User: My target is a short-chain NAD(P)-dependent dehydrogenase from Armatimonas: MKEQTAYVTGADRGLGLGFTKALLERGFRVFAGEYGLDGAGLDTLAKTHGERLHRIALDVSCDRSVLRAADKLREHCEHLDLLINNAAILGDFTGSITDPLDFTLMQEVYNVNSLGPLRVAQSVFGHLTRGSLKKLVNISSEAGSMEQSRRTNRKLRYGYCMSKAALNVQTVILANHAHEHDIESYLFDPGWMRSFMHGTKNLKATQEPDDTAQTILATVLDRPHPGYLYMTHEGQRYDW

The starting nanobody is: EVQLVESGGGLVQAGGSLRLSCVASGISVYFNALAWYRQPPGNERDWVATIHREEIFYADSVKGRFTVSRDNAKNTLYLQMNSLEPEDTATYYCWDYENDIWGQGTLVTVSS

Predicted complex (target, then binder):
């Protein structure tokens, strides 16, 4: 069986850990980019999957970190079949135009959510062109849809929404170039994975990260590309 | 102005059913992510269910007994509660995730 390789950012918890688990179960060699020191989920997967899991320190907001992570990946493979840009931060989730807005935090959110995926993609693009599957996946959000923001009468979350809209645009641009190398690009809204932050108690979405990861991977690995870029976690077209 | 107004609460015997309504203005019950929460007496708010477009999610404690639905023409969200238990006694709220707006709540009391 041909060994397939994957690189997942934000892999140490949540949806990224779900992707890592699902890919290891499918027989991939997985490069798991992790930001924090708390690696309990990846510790567990390492026990089961051994040398097929490569843990790489990765801060997608930092040029040097991204380049060092790519060097680490190159030590173990000459090709990459699948890139999943999953790392993201929320920023300030409650400010409206009539509240004090934190523009410094908005720049940080943009740096992680929009520039981060581009840095990572650039750092391993050559490896992707040498892969067999040639899949590029960016995890976005419905928050990046201008139509959704209009339809919902949304008045909050400027930084997050702007960062995901920027990710959407840069993914369109990247996909045009990637297509010339037979790389298929995907842009997903993952649905309701995250705890909601409210001043009293956090809400927990019931969609399990493992189930969402399986559903997204089925669209990417088990079905033909649907002919559109922006989609729900189940593969349905999403409005820009 | 975004507003959510819950109604339909009341007293019901265990094993009974009740349907709650949440009438929304200024938002869309289809496009907005909306949720039902409940706050039992003396306790914190607990998540019950979320609906967004075609996706509906339920807390384990209510799966199979509660059903979320909506009427887009009336811009109204519903919670059908069947097989009610005394533990379901709470004030029930709807919540607009997009704008972080809560309704006033409607009280449900389930007697033994």
């Amino acid at each position: 069986m041909k060994e397939q390789t994957a690189y997942v950012t934000g892999a140490d918890r949540g949806l990224g850990l779900g992707f890592t688990k699902a890919l290891l179960e499918r027989g991939f060699r997985v490069f798991a980019g992790e930001y924090g020191l708390d690696g309990a989920g990846l510790d567990t997967l390492a026990k089961t999957h051994g040398e097929r899991l490569h843990r790489i320190a990765l801060d997608v907001s930092c040029d040097r970190s991204v380049l060092r992570a790519a060097d680490k990946l190159r030590e173990h493979c000459e090709h990459l079949d699948l890139l999943i840009n999953n790392a993201a931060i929320l920023g300030d989730f409650t400010g409206s135009i009539t509240d004090p807005l934190d523009f410094t935090l908005m720049q940080e959110v943009y740096n992680v959510n929009s520039l981060g995926p581009l840095r990572v993609a650039q750092s391993v693009f050559g490896h992707l062109t040498r892969g067999s599957l040639k899949k590029l996946v960016n995890i976005s959000s419905e928050a990046g849809s201008m139509e959704q923001s209009r339809r919902t009468n949304r008045k909050l979350r400027y930084g997050y929404c702007m960062s995901k809209a920027a990710l959407n645009v840069q993914t369109v641009i990247l996909a045009n170039h990637a297509h010339e190398h037979d790389i298929e690009s995907y842009l997903f809204d993952p649905g309701w994975m995250r705890s909601f932050m409210h001043g009293t108690k956090n809400l927990k979405a019931t969609q399990e990260p493992d189930d969402t990861a399986q559903t997204i991977l089925a669209t990417v690995l088990d079905r033909p590309h649907p002919g559109y870029l922006y989609m729900t976690h189940e593969g349905q077209r999403y409005d820009w | 102005e975004v507003q959510l107004v819950e109604s339909g609460g009341g007293l019901v015997q265990a094993g009974g059913s009740l349907r709650l309504s949440c009438v929304a203005s200024g938002i869309s019950v289809y496009f907005n992510a909306l949720a039902w929460y409940r706050q039992p007496p003396g306790n914190e708010r607990d998540w019950v269910a979320t609906i967004h477009r075609e996706e509906i999610f339920y807390a384990d404690s209510v799966k199979g007994r509660f059903t979320v639905s909506r009427d887009n023409a009336k811009n109204t969200l519903y919670l059908q509660m069947n097989s009610l238990e005394p533990e379901d006694t709470a004030t029930y709220y709807c919540w607009d995730y997009e704008n972080d707006i809560w309704g006033q709540g409607t009280l449900v009391t389930v007697s033994s």

How does it sit on the target?

Advisor: All structures and binding effects here are computed, not measured. Numbering runs sequentially along each chain, without an antibody scheme.

In CDR3, Tyr97 nestles among target Phe93, Arg157, Trp192 and Phe196, while binder Glu98 and Asn99 meet the target stretch from Thr152 to Arg157. CDR1 and CDR2 both reach target Gln148 and Trp192, and the framework lies against target Lys201 and Leu203.

User: Would the binder edits p.Phe31Trp and p.Glu98Gln be expected to raise or lower binding?

Advisor: Raise it, most likely, making this the best design so far. Binder Glu98 forms salt bridges with target Arg154 and Arg157 but sits near the target's negative Glu142. Neutral Gln98 gives up those bridges and hydrogen-bonds to Glu142. Binder Trp31 keeps the phenylalanine's contacts with target Gln148 and Arg151. Relieved repulsion may help, though neither edit is tested alone.

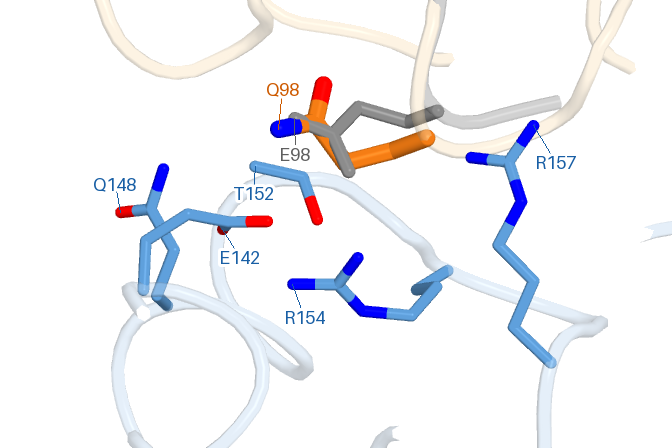
The p.Glu98Gln edit, old side chain gray and new orange, with target residues including Glu142, Arg154 and Arg157 in blue. Throughout, dashed lines are the polar contacts of just the one model drawn; a bond that most other predictions lack is treated as absent in the text.

User: Is a variant adding p.Arg53Ile and p.Phe57Arg likely to gain or lose affinity?

Advisor: Likely neither; predicted affinity holds, and the edits are not kept. Binder position 53 only grazes target Tyr238 either way, while position 57 trades target Trp192 for Gln207.

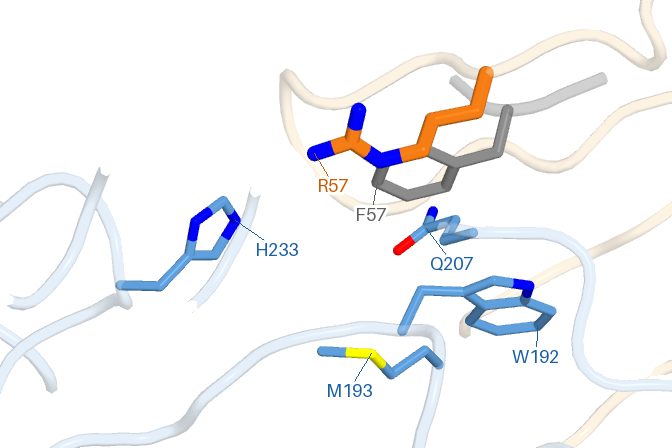
The p.Phe57Arg edit with target Trp192, Met193, Gln207 and His233.

User: Briefly, what is the expected effect of p.Tyr58Gln?

Advisor: Essentially none is expected, so Tyr58 stays. Neither side chain makes lasting contact with the target. Neighbouring binder Phe57 comes off target Trp192 at no apparent cost.

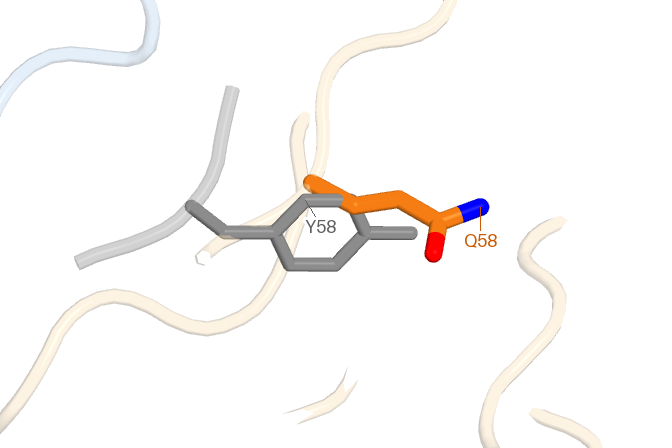
The p.Tyr58Gln edit, with no target residue near enough to draw.

User: Does p.Thr50Leu represent an improvement?

Advisor: Yes, a predicted improvement, and it is carried forward. In CDR2, Thr50 scarcely reaches target Trp192 and Met197, whereas leucine rests against both. A larger, nonpolar side chain plausibly fills this hydrophobic patch better. Binder Asp46 also gains contact with target Lys201, and binder Asp100 a hydrogen bond to target His198.

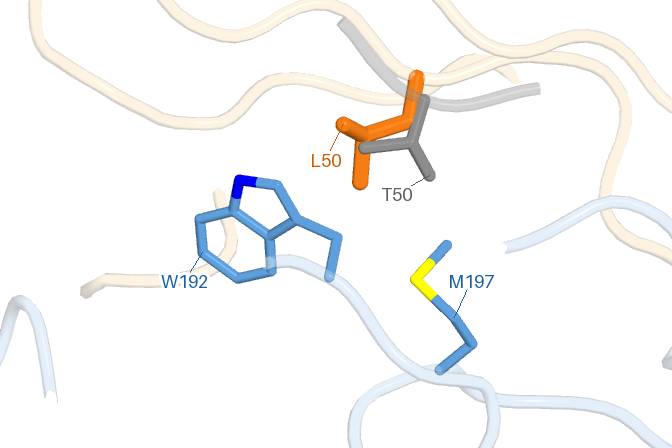
The p.Thr50Leu edit with target Trp192 and Met197.

User: Do p.Leu50Lys and p.Tyr97Trp compromise recognition?

Advisor: Yes, severely in the prediction, so both are dropped. Binder Lys50 gains a salt bridge to target Glu208 but leaves Met197, placing a charge beside Trp192 and Phe196. Binder Trp97 exchanges target Trp192 for Ser195, and framework contacts with target Met197 and His198 disappear. Charge in a greasy patch or the bulkier ring could be responsible.

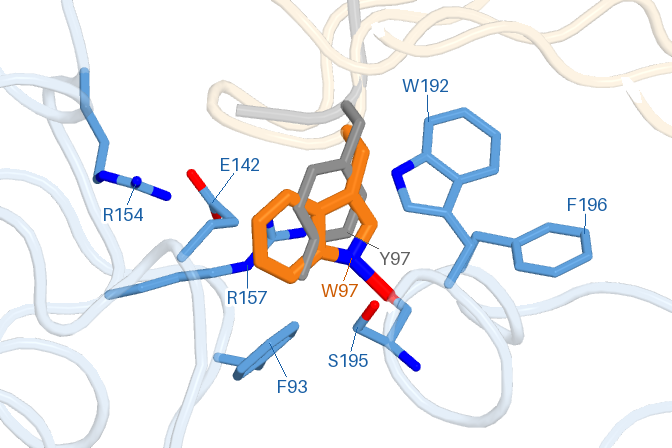
The p.Tyr97Trp edit with target residues including Phe93, Trp192, Ser195 and Phe196.

User: True or false: p.Arg53Lys with p.Asn99Asp would cost some binding.

Advisor: True; the predicted loss is large, and neither is kept. In the best design so far, Arg53 only brushes target Gln148 and Tyr238, while binder Asn99 hydrogen-bonds to the backbone of target Asn153 and Lys155. Aspartate's side chain cannot donate such bonds, which may matter, but the variant cannot be placed reliably.

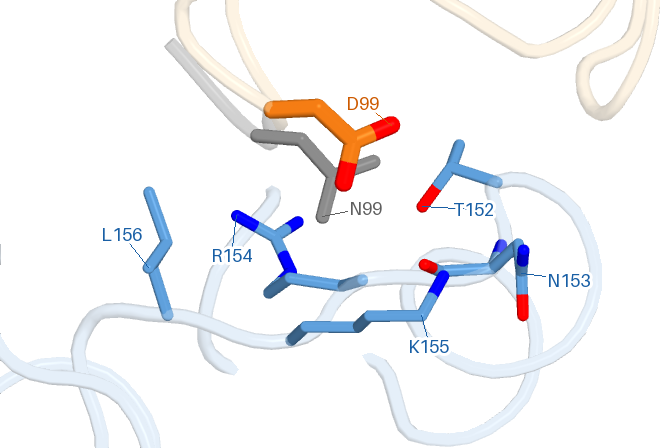
The p.Asn99Asp edit with target Thr152 through Leu156.

User: Would p.Glu55Leu with p.Tyr97Leu raise or lower binding?

Advisor: Lower it, by prediction, so the pair is set aside. In CDR2, Leu55 escapes the like charge of target Glu234 but loses a hydrogen bond to target His233. Binder Leu97 retains target Trp192 and the backbone bond to Arg157, yet no longer packs against Phe93, Arg157 or Phe196. Leucine probably covers this aromatic cluster poorly, though either edit could contribute.

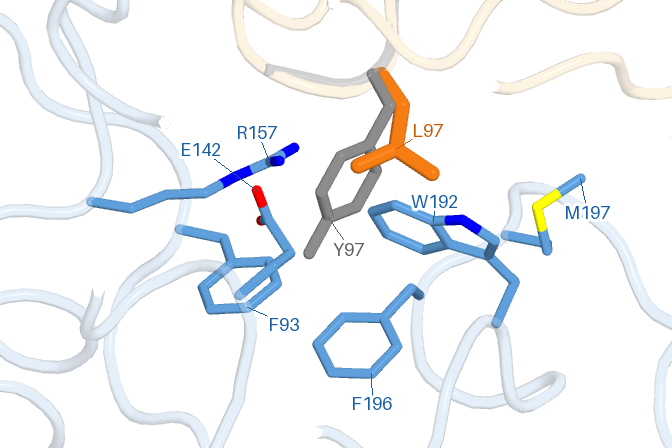
The p.Tyr97Leu edit with target residues including Phe93, Arg157, Trp192 and Phe196.

User: Assess whether p.Arg53His with p.Asn99Tyr gains or loses affinity.

Advisor: It is predicted to lose a great deal and is discarded. No dependable binding arrangement emerges, so the new contacts are unknown. Tyrosine may be too bulky where binder Asn99 meets the target backbone, but position 53 changes too.

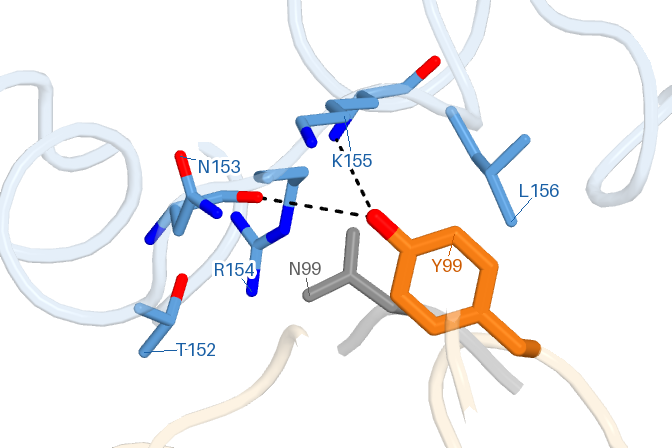
The p.Asn99Tyr edit with target Thr152 through Leu156.

User: What effect should I expect from p.Ala33Ile with p.Arg53Tyr?

Advisor: They are expected to diminish binding and are not retained. In CDR1, Ala33 lies against target Trp192, whereas isoleucine meets target Glu142. Binder Tyr53 finds no stable partner, and binder His52 loses its hydrogen bonds to target Gln148 and Trp192. The new side chains may dislodge that histidine.

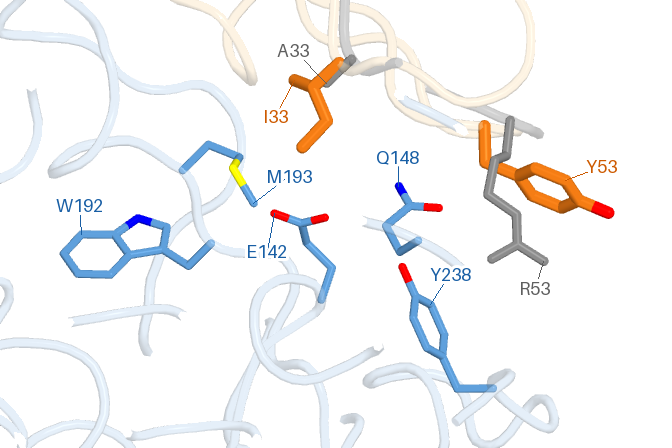
The p.Arg53Tyr and p.Ala33Ile edits with target residues including Glu142, Gln148, Trp192 and Tyr238.

User: Is p.Trp31Ser with p.Asn99Leu an improvement?

Advisor: No, a large predicted regression, so both are left behind. The variant has no trustworthy placement. Serine offers less surface than binder Trp31 does against target Arg151, and leucine cannot reproduce binder Asn99's side-chain hydrogen bonds. Every replacement of Asn99 so far accompanies a steep decline, which implicates it without isolating it.

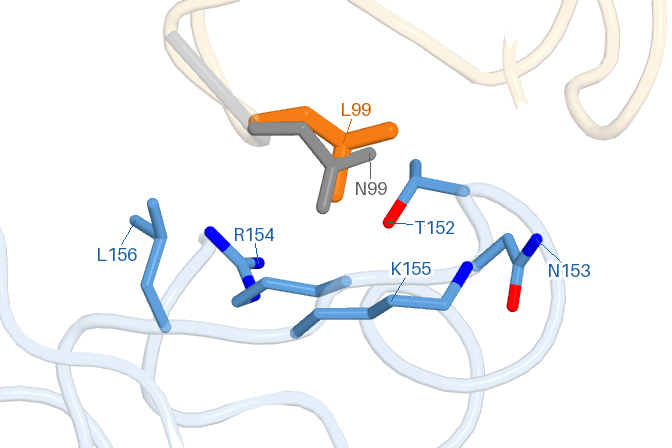
The p.Asn99Leu edit, laid onto the earlier design's pose, with target Thr152 through Leu156.

User: Do p.Asn32Ser and p.Phe57His compromise recognition?

Advisor: No, modelled recognition is about the same, and the best design so far stands. In CDR1, Ser32 loses the asparagine's hydrogen bond to target Thr152. Binder His57 leaves target Trp192 and rests on Thr206 and Gln207. Gains elsewhere, including a bond from binder Glu55 to the backbone of target Trp192, may compensate.

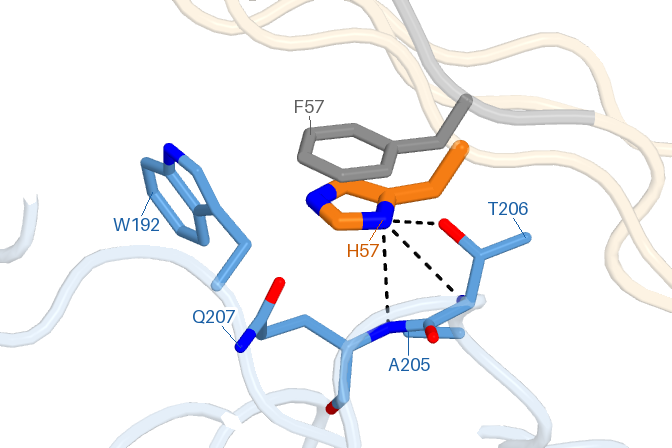
The p.Phe57His edit with target Trp192, Ala205, Thr206 and Gln207.

User: True or false: p.Glu55Gly with p.Asp100Arg would cost some binding.

Advisor: True; computed binding falls sharply, and neither is adopted. Binder Gly55 has no side chain to bond with target His233. In CDR3, Arg100 forfeits the aspartate's bond to target His198 and lies against target Phe93 and Leu156, near positive Arg157. Lost bonds and charge repulsion could both contribute.

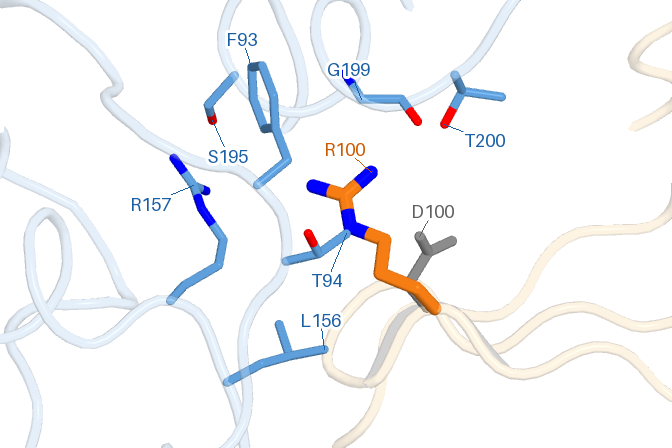
The p.Asp100Arg edit with target residues including Phe93, Leu156 and Arg157.

User: Would p.Phe57Val with p.Asp100Asn raise or lower binding?

Advisor: Raise it, by prediction, giving a new best design so far. Binder Val57 keeps target Trp192 and exchanges Gln207 for Arg194. Binder Asn100 loses the bond to target His198 and only skims Thr94, Leu156 and Arg157. Framework Trp47 gains target Arg194 and His198, while framework Tyr37 moves its hydrogen bond from the backbone of His198 to that of Met197. The framework may settle more snugly, but neither edit can take sole credit.

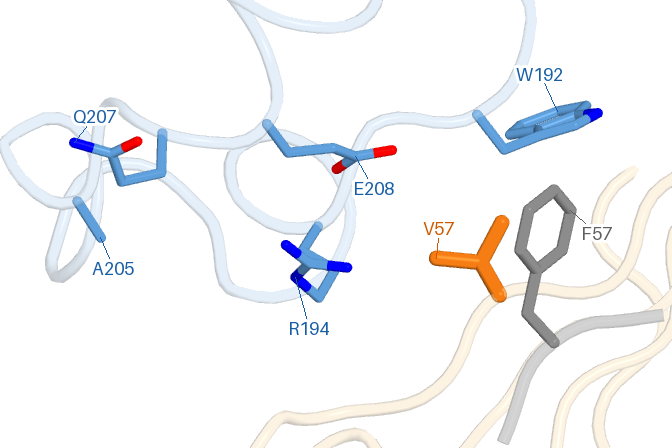
The p.Phe57Val edit with target residues including Trp192, Arg194 and Gln207.

User: Is p.Ser28Asp with p.Arg53Asn likely to gain or lose affinity?

Advisor: It is expected to lose affinity and is not kept. CDR1 position 28 just grazes target Arg151 either way. Binder Arg53 now hydrogen-bonds to target Gln148 and leans on Tyr238, and asparagine, probably too short, does neither. Isoleucine's earlier tolerance may reflect a design in which that arginine is hardly engaged.

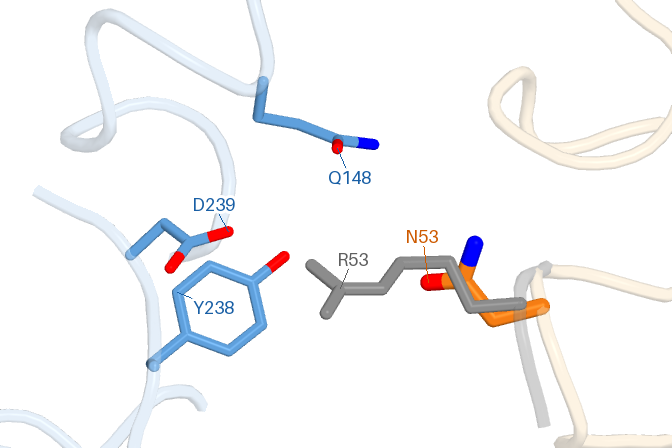
The p.Arg53Asn edit with target Gln148, Tyr238 and Asp239.

User: In short, what is the expected effect of p.Glu55Ala with p.Tyr97Asp?

Advisor: They are expected to diminish binding greatly, so both are dropped. Binder Ala55 loses the glutamate's contacts with target Gly191 and Trp192. Binder Asp97 gains a salt bridge to target Arg157 but abandons Phe93 and Phe196 and approaches negative Glu142. The nanobody also shifts, losing framework contacts. The new bridge apparently cannot offset these costs.

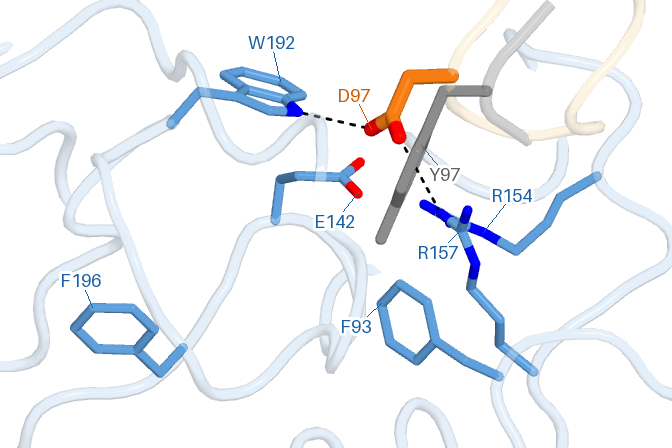
The p.Tyr97Asp edit with target residues including Phe93, Glu142, Arg157 and Phe196.

User: Which design is best overall, and what does this target want?

Advisor: The best carries p.Phe31Trp, p.Thr50Leu, p.Phe57Val, p.Glu98Gln and p.Asp100Asn. It is predicted to bind far better than the start, with moderate confidence in its interface. Its sequence is: EVQLVESGGGLVQAGGSLRLSCVASGISVYWNALAWYRQPPGNERDWVALIHREEIVYADSVKGRFTVSRDNAKNTLYLQMNSLEPEDTATYYCWDYQNNIWGQGTLVTVSS

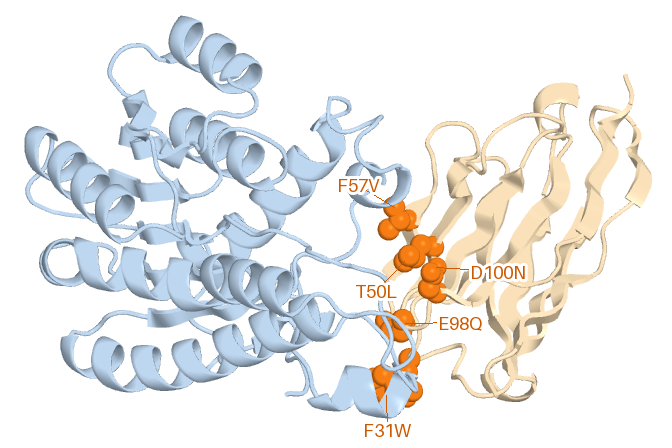
The final complex, target pale blue and binder pale orange, with side chains that differ from the start as orange spheres.

The predictions favor nonpolar cover around target Trp192. On the binder, that means leucine at 50, the only gain traced to a single edit, along with small alanine at 33, valine at the fairly tolerant 57, and tyrosine at 97 spanning the target's aromatic cluster.

Around this core they favor hydrogen bonding: binder Asn99 to the target backbone, neutral Gln98 to target Glu142, binder His52 and Arg53 to target Gln148, and binder Glu55 to the backbone of target Trp192.

With the caution that the evidence comes from paired edits, they argue against replacing binder Asn99 or Tyr97, removing the carboxylate at 55, enlarging 33, or putting positive charge at 50 or 100.